# Variants of a minibinder against Autophagy-related protein 101

Target, Autophagy-related protein 101: MMAYGGSNSTAAAGGATATVHELEELRVGVSELAECVACLLHTILFTRAPGPVRPAEAHCRFRPITYAYCPVADVTRKVDAAIVQFQRHMSRHSANGHRISIIFYETRVNKALFGFVQNEEKVVWEKWTMPIRVLVHPSANPDEYHMQLESQLRHGMLQIISTVQTDTQHIPLGIYDYELLVNDL

Starting binder: DDDANLDLDKVFDEIAADFARKYGEARALGSPDAIKAAVDDVMRKTKEHYARFLRVFERKLLQ

Predicted complex (target, then binder):
């Protein structure tokens, strides 16, 4: 892991035929950022269930919109950590693109005879990129702004669901894992 | 509408129970192939269940 456990996330998944999805840019103010990003990240993670986990539903407080998620502490912790890390980059006033990405990968381990030599390689088979534009002054009309947020989330979730229903040939049959990447340019 | 009539929690409980049994048997045998088969089976069933859940959820979003 510390010594480069896998491919560069910006290398478009690194695999020969890795599938890449880019969401429409999320336009959101600071107050709603965490909830909106969590909504879309959890939706993606739910569609690719990294393990046998009971599904659940959650909703955003600013509008009654609901999303599906995996109610596992580890998943929530990683999503929350990525959001905090993203917010920290905002405070630095970075000029680079603002995005959060998810990679799904298998770990390939080469074991020599007797299993004493190991090479660990991340073989990325799918990547999702969420570009984010943080609005300084979202709108003088709060109702219009919240309706626009709801529209963005509904559209994003429907696009994610539609995408995952139409292309499943690349998904590994075995165990795979995921990683969230903040500003992985 | 068959997906909307399912008790989705009960379906998941059945998947989890089946996995625990198969995995336990595979571990007791010490068979790497049986362990892999049990894991592959639960992942497939979980993905099928999530697809079911997503169809119900998609209808809610379209309302």
């Amino acid at each position: 892991m510390m010594a480069y456990g896998g491919s560069n996330s910006t290398a478009a998944a690194g695999g020969a035929t890795a599938t890449v999805h880019e969401l429409e840019e999320l336009r959101v103010g600071v107050s709603e950022l965490a909830e909106c990003v969590a909504c879309l990240l959890h939706t993606i993670l739910f569609t690719r269930a990294p393990g046998p986990v009971r599904p659940a539903e959650a909703h955003c407080r600013f509008r009654p919109i609901t999303y599906a998620y995996c109610p596992v502490a580890d998943v929530t912790r990683k999503v929350d950590a990525a959001i905090v890390q993203f917010q920290r980059h905002m405070s630095r006033h970075s000029a680079n693109g603002h995005r959060i990405s998810i990679i799904f990968y298998e770990t390939r381990v080469n074991k020599a005879l007797f299993g004493f030599v190991q090479n660990e390689e991340k073989v990325v088979w799918e990547k999702w990129t969420m570009p984010i534009r943080v609005l300084v002054h979202p709108s003088a009309n709060p109702d219009e702004y919240h309706m626009q947020l709801e529209s963005q989330l509904r559209h994003g979730m429907l696009q994610i669901i539609s995408t995952v229903q139409t292309d499943t040939q690349h998904i590994p049959l075995g165990i795979y894992d995921y990683e969230l990447l903040v500003n992985d340019l | 509408d068959d997906d909307a009539n399912l008790d989705l929690d009960k379906v998941f409980d059945e998947i989890a129970a089946d996995f625990a049994r198969k995995y336990g048997e595979a571990r007791a045998l010490g068979s790497p192939d049986a362990i892999k088969a049990a894991v592959d089976d639960v992942m497939r069933k979980t993905k099928e269940h999530y697809a079911r859940f997503l169809r119900v959820f998609e209808r809610k979003l379209l309302q």

Nothing was measured in the laboratory; all structures and outcomes were computed predictions.

Trial 1. The starting binder, the first incumbent, was changed from Y to W at position 50, in helix 2. Y50 had contacted target F46, A49, V53 and P55 and hydrogen-bonded to the V53 backbone. With this change, predicted binding went down. W50 lost the P55 contact and the hydrogen bond, probably because the larger indole could not place its donor near that backbone.

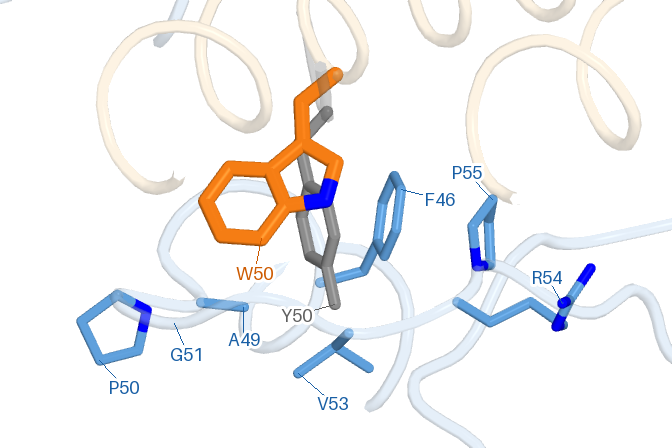
Y to W at position 50 near target F46, V53 and P55, with the old side chain gray, the new one orange and target residues blue. These views use one predicted model apiece and draw its polar contacts as dashes; the text goes by what most predictions agree on, which may be fewer bonds.

Trial 2. Y to F at position 50 was paired with L to F at position 62, where the leucine at the end of helix 2 had touched target L158. The pair was expected to weaken the complex greatly. No reliable binding pose emerged. Phenylalanine lacks the hydroxyl that bonded to target V53, a plausible cause, although added bulk at position 62 may have contributed.

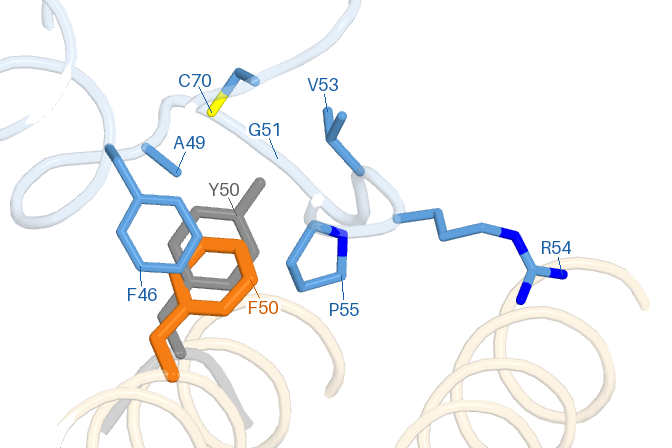
Y to F at position 50, near target F46, V53 and P55.

Trial 3. The changes were F to P at position 12, in helix 1, and Q to H at position 63. F12 had rested against target loop residues P52, V53 and R54, while the terminal Q63 had no stable contact. The variant was predicted to come out about level with the incumbent. P12 reached the same residues. Binder D9 lost its salt bridge to target R54, perhaps offset by new contacts from binder I15 to target P52 and binder T46 to target G51.

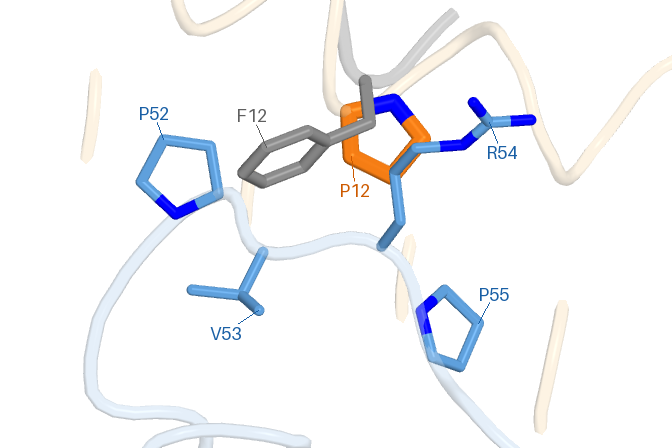
F to P at position 12, near target P52, V53 and R54.

Trial 4. F to R at position 12, facing the target loop, accompanied L to W at position 54, where the helix 2 leucine had contacted target F46, T47 and I161. Modelled binding fell sharply, and the binder could not be placed with confidence. Tryptophan may have crowded the target helices, or arginine may have been repelled by target R54.

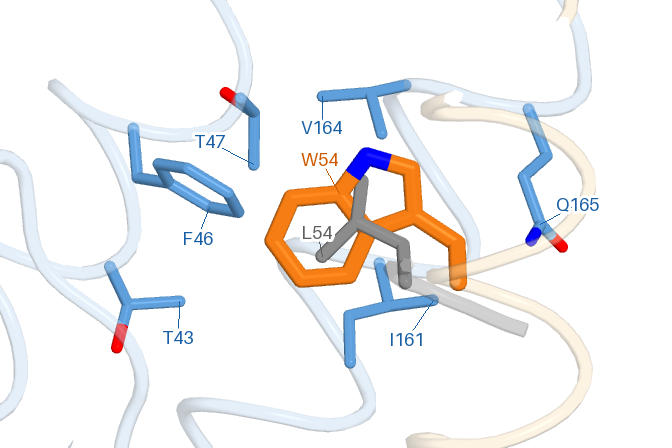
L to W at position 54, near target F46, T47 and I161.

Trial 5. D to E at position 13 was combined with L to F at position 61. D13, in helix 1, had formed a salt bridge with target R54; L61, in helix 2, had touched target M157 and L158 and made a backbone hydrogen bond to target R154. These changes were expected to weaken the complex. The pose was uncertain, so contacts could not show whether the longer acid or the bulkier ring was responsible.

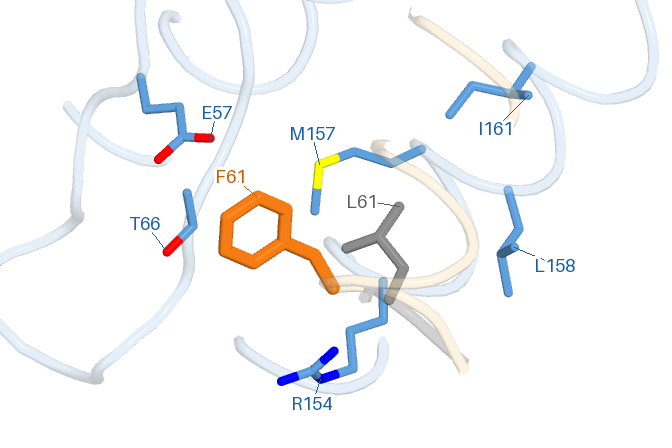
L to F at position 61, near target R154, M157 and L158.

Trial 6. The changes were F to L at position 53 and Q to L at position 63, the free terminus. F53, in helix 2, had contacted target F46, P55, E57 and A68. The prediction put the variant roughly level with the incumbent. L53 retained only F46 and P55, and binder Y50 lost target A49, suggesting that the retained hydrophobic contacts mattered most here.

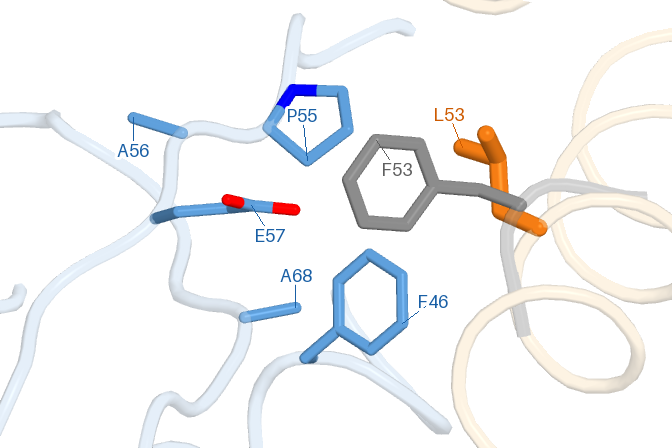
F to L at position 53, near target F46, P55, E57 and A68.

Trial 7. Helix 2 received V to A at position 42 and M to L at position 43. V42 had touched target P52, and M43 target P50 and G51. With both changes, computed binding dropped. Neither new residue held a stable contact, and binder Y50 lost target F46. The shorter side chains apparently failed to reach the loop.

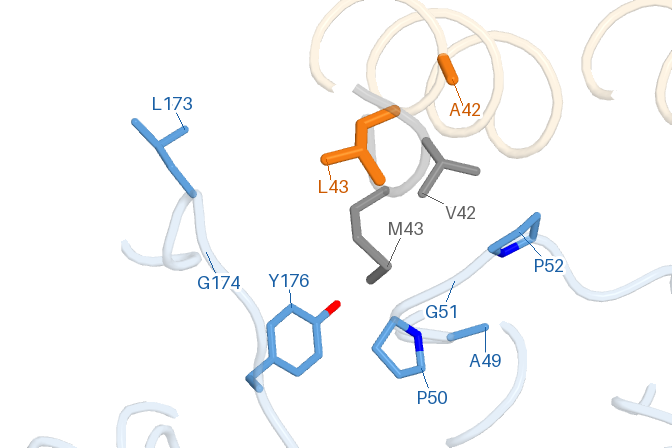
V to A at position 42 and M to L at position 43, near target P50, G51 and P52.

Trial 8. F to V at position 12, against the target loop, came with D to T at position 40, a helix 2 site without stable contacts. The pair was expected to leave the complex about as strong. V12 kept target P52, V53 and R54, and T40 grazed target L173. Binder L8, D9 and I15 gained packing against target P55, R54 and P52, respectively, so neighbors may have compensated for the smaller residue.

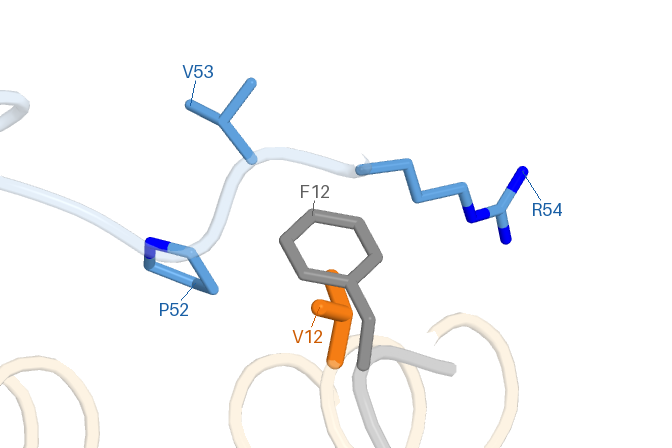
F to V at position 12, near target P52, V53 and R54.

Trial 9. L to H at position 54 replaced the leucine lying against target F46, T47 and I161. The variant was predicted to fall far behind the incumbent, and no dependable pose was found. This largely hydrophobic site probably suited a compact aliphatic side chain better than a polar ring, consistent with trial 4.

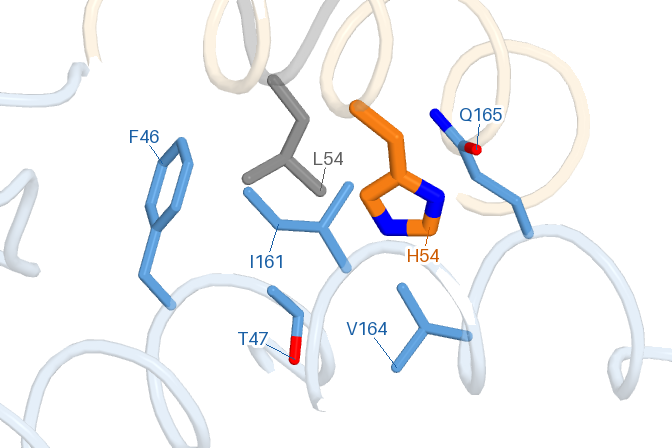
L to H at position 54, near target F46, T47 and I161.

Trial 10. M to S at position 43 shortened the side chain that had touched target P50 and G51. With this change, predicted binding decreased. S43 made no lasting contact. As with leucine in trial 7, the likely deficit was the loss of methionine's long, flexible reach.

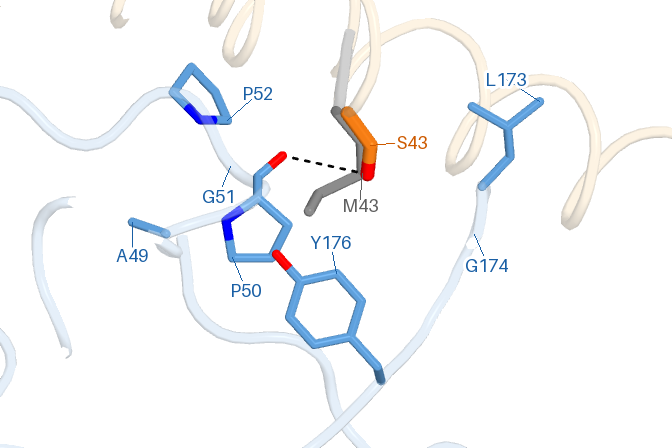
M to S at position 43, near target P50, G51 and P52.

Trial 11. D to A at position 13 was paired with E to D at position 58. D13 had formed a salt bridge with target R54, and E58, in helix 2, had lain against target I161. The changes were expected to weaken the complex severely. The pose was unresolved, and either the missing charge or the shortened acid could have been responsible.

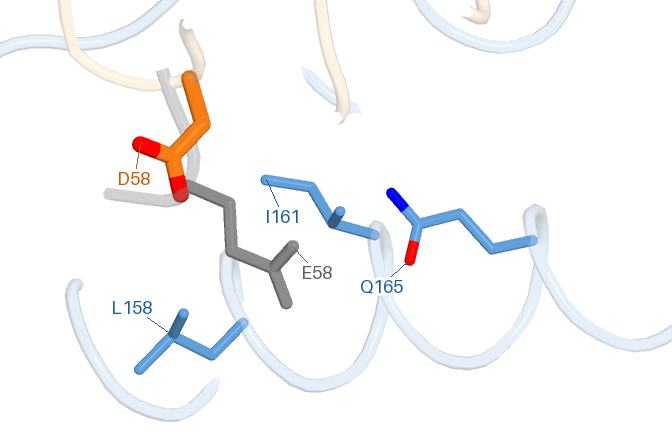
E to D at position 58, with the variant laid onto the incumbent's pose, near target L158, I161 and Q165.

Trial 12. Helix 2 received K to F at position 47 and K to V at position 60. K47 had brushed target Y176, and K60 had formed a salt bridge with target E57. The prediction placed the variant far behind the incumbent, without a reliable pose. Losing the salt bridge was a plausible cause, but neither change was tested alone.

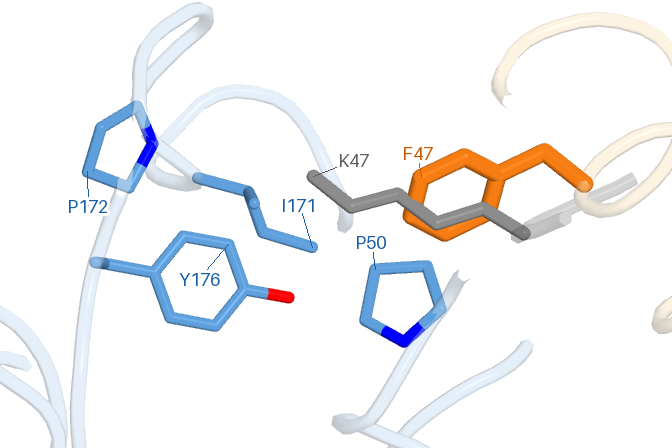
K to F at position 47, near target P50, P172 and Y176.

Trial 13. E to D at position 58, beside target I161, was made alone. Modelled binding fell steeply, again without a trustworthy pose, so this change could have sufficed to explain trial 11. Since charge was conserved, aspartate's shorter reach or lower helix propensity was the likely cause.

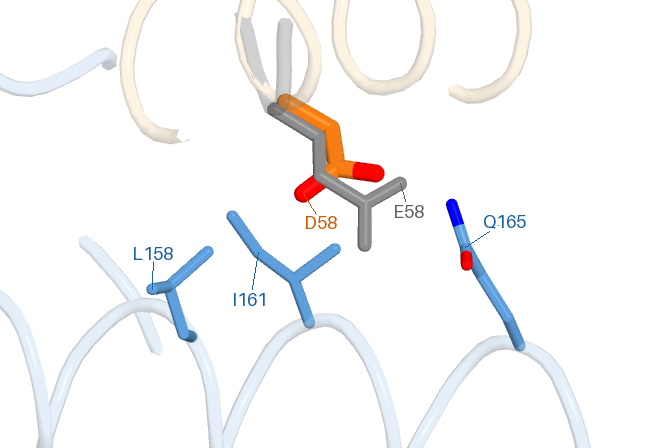
E to D at position 58, near target L158, I161 and Q165.

Trial 14. L to I at position 62 altered the residue touching target L158. The change was expected to leave the complex essentially unchanged in strength. I62 only grazed L158, suggesting that close packing at this end of the helix was dispensable.

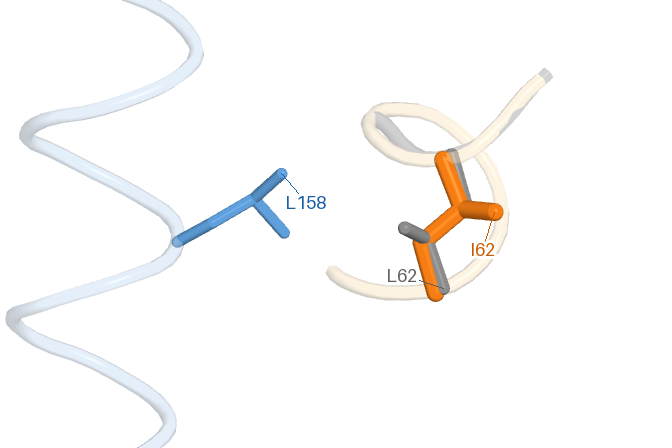
L to I at position 62, near target L158.

Trial 15. Y to H at position 50 replaced the ring that had contacted target F46, A49, V53 and P55. The variant was predicted to come out ahead and became the incumbent. H50 lost A49 but kept the other contacts and the hydrogen bond to the V53 backbone. Binder F57 gained contact with target E57, and binder E58 a hydrogen bond to target Q165. Unlike tryptophan or phenylalanine, histidine combined a small ring with a donor, which may have let helix 2 settle more favorably.

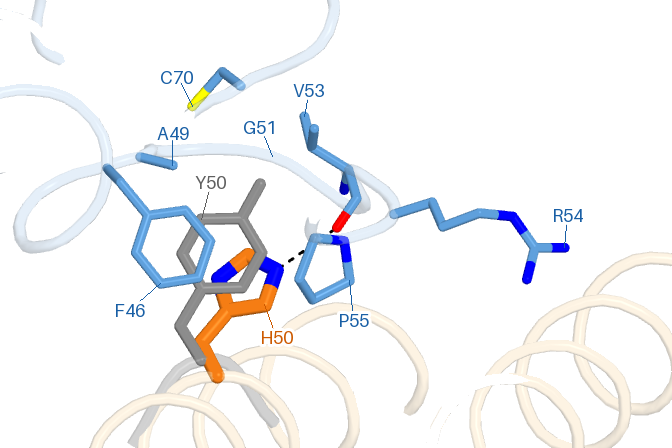
Y to H at position 50, near target F46, V53 and P55.

Trial 16. With H50 carried forward, the changes were D to Y at position 13 and T to L at position 46. D13 had paired with target R54, and T46, in helix 2, had touched target P52. Computed binding went down sharply. Y13 replaced the salt bridge with a hydrogen bond, while L46 kept P52. Binder D9 lost a backbone hydrogen bond to target R54, binder F12 lost target P52, and binder M43 shifted from target G51 to P52, although H50 gained a hydrogen bond to the target F46 backbone. Lost charge pairing or crowding of the loop may have been responsible.

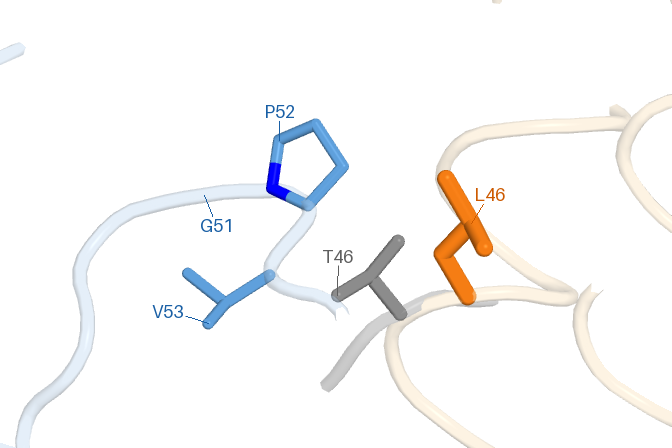
T to L at position 46, near target G51, P52 and V53.

Trial 17. L to P at position 8, in helix 1, accompanied H to L at position 49, in helix 2. L8 had no stable contact, and H49 had touched target P55. The pair was expected to strengthen the complex and was kept. L49 lay against P55, and P8 grazed it. Binder M43 gained target P52, while binder D9 lost its backbone hydrogen bond to target R54. More nonpolar surroundings for P55 may have helped, but neither change was isolated.

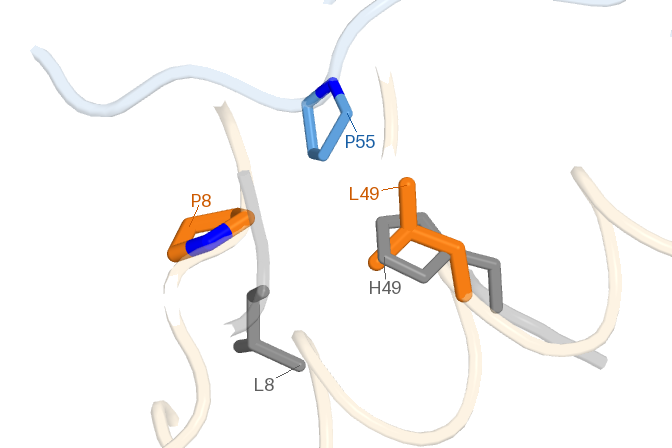
L to P at position 8 and H to L at position 49, near target P55.

The best design overall came from trial 17 and carried P8, L49 and H50. It was predicted to bind far better than the start, with a confidently modelled interface.

Final binder: DDDANLDPDKVFDEIAADFARKYGEARALGSPDAIKAAVDDVMRKTKELHARFLRVFERKLLQ

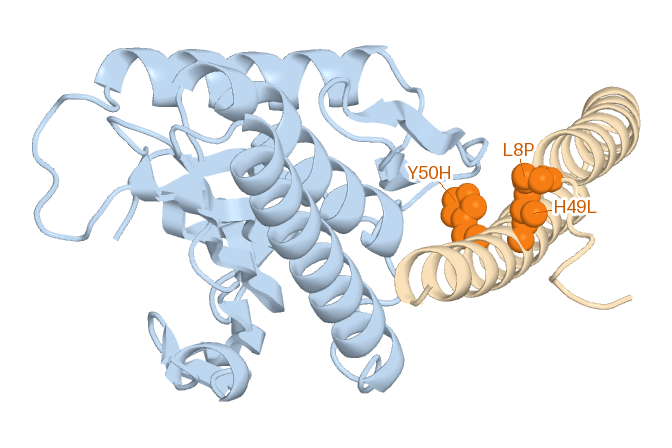
The final complex, with the target pale blue, the binder pale orange and the changed side chains at positions 8, 49 and 50 as orange spheres.

The predictions favored a binder that covered both the target loop from P50 to P55 and the helical surface around target F46, M157 and I161. At the loop, they favored a small hydrogen-bonding ring at binder position 50, a long flexible side chain at 43, and P8 together with L49. Along the helices, they favored leucine at binder position 54 and glutamate at 58, while binder F57, never varied, and L61 supplied further hydrophobic packing. Salt bridges from binder D9 and D13 to target R54, and from binder K60 to target E57, persisted, although their separate value was not established. Binder positions 12, 53 and 62 tolerated aliphatic replacements. The predictions argued against tryptophan at 50, histidine at 54, serine at 43 and aspartate at 58 and, less directly, against extra bulk at 54 or 61 and loss of charge at 13 or 60.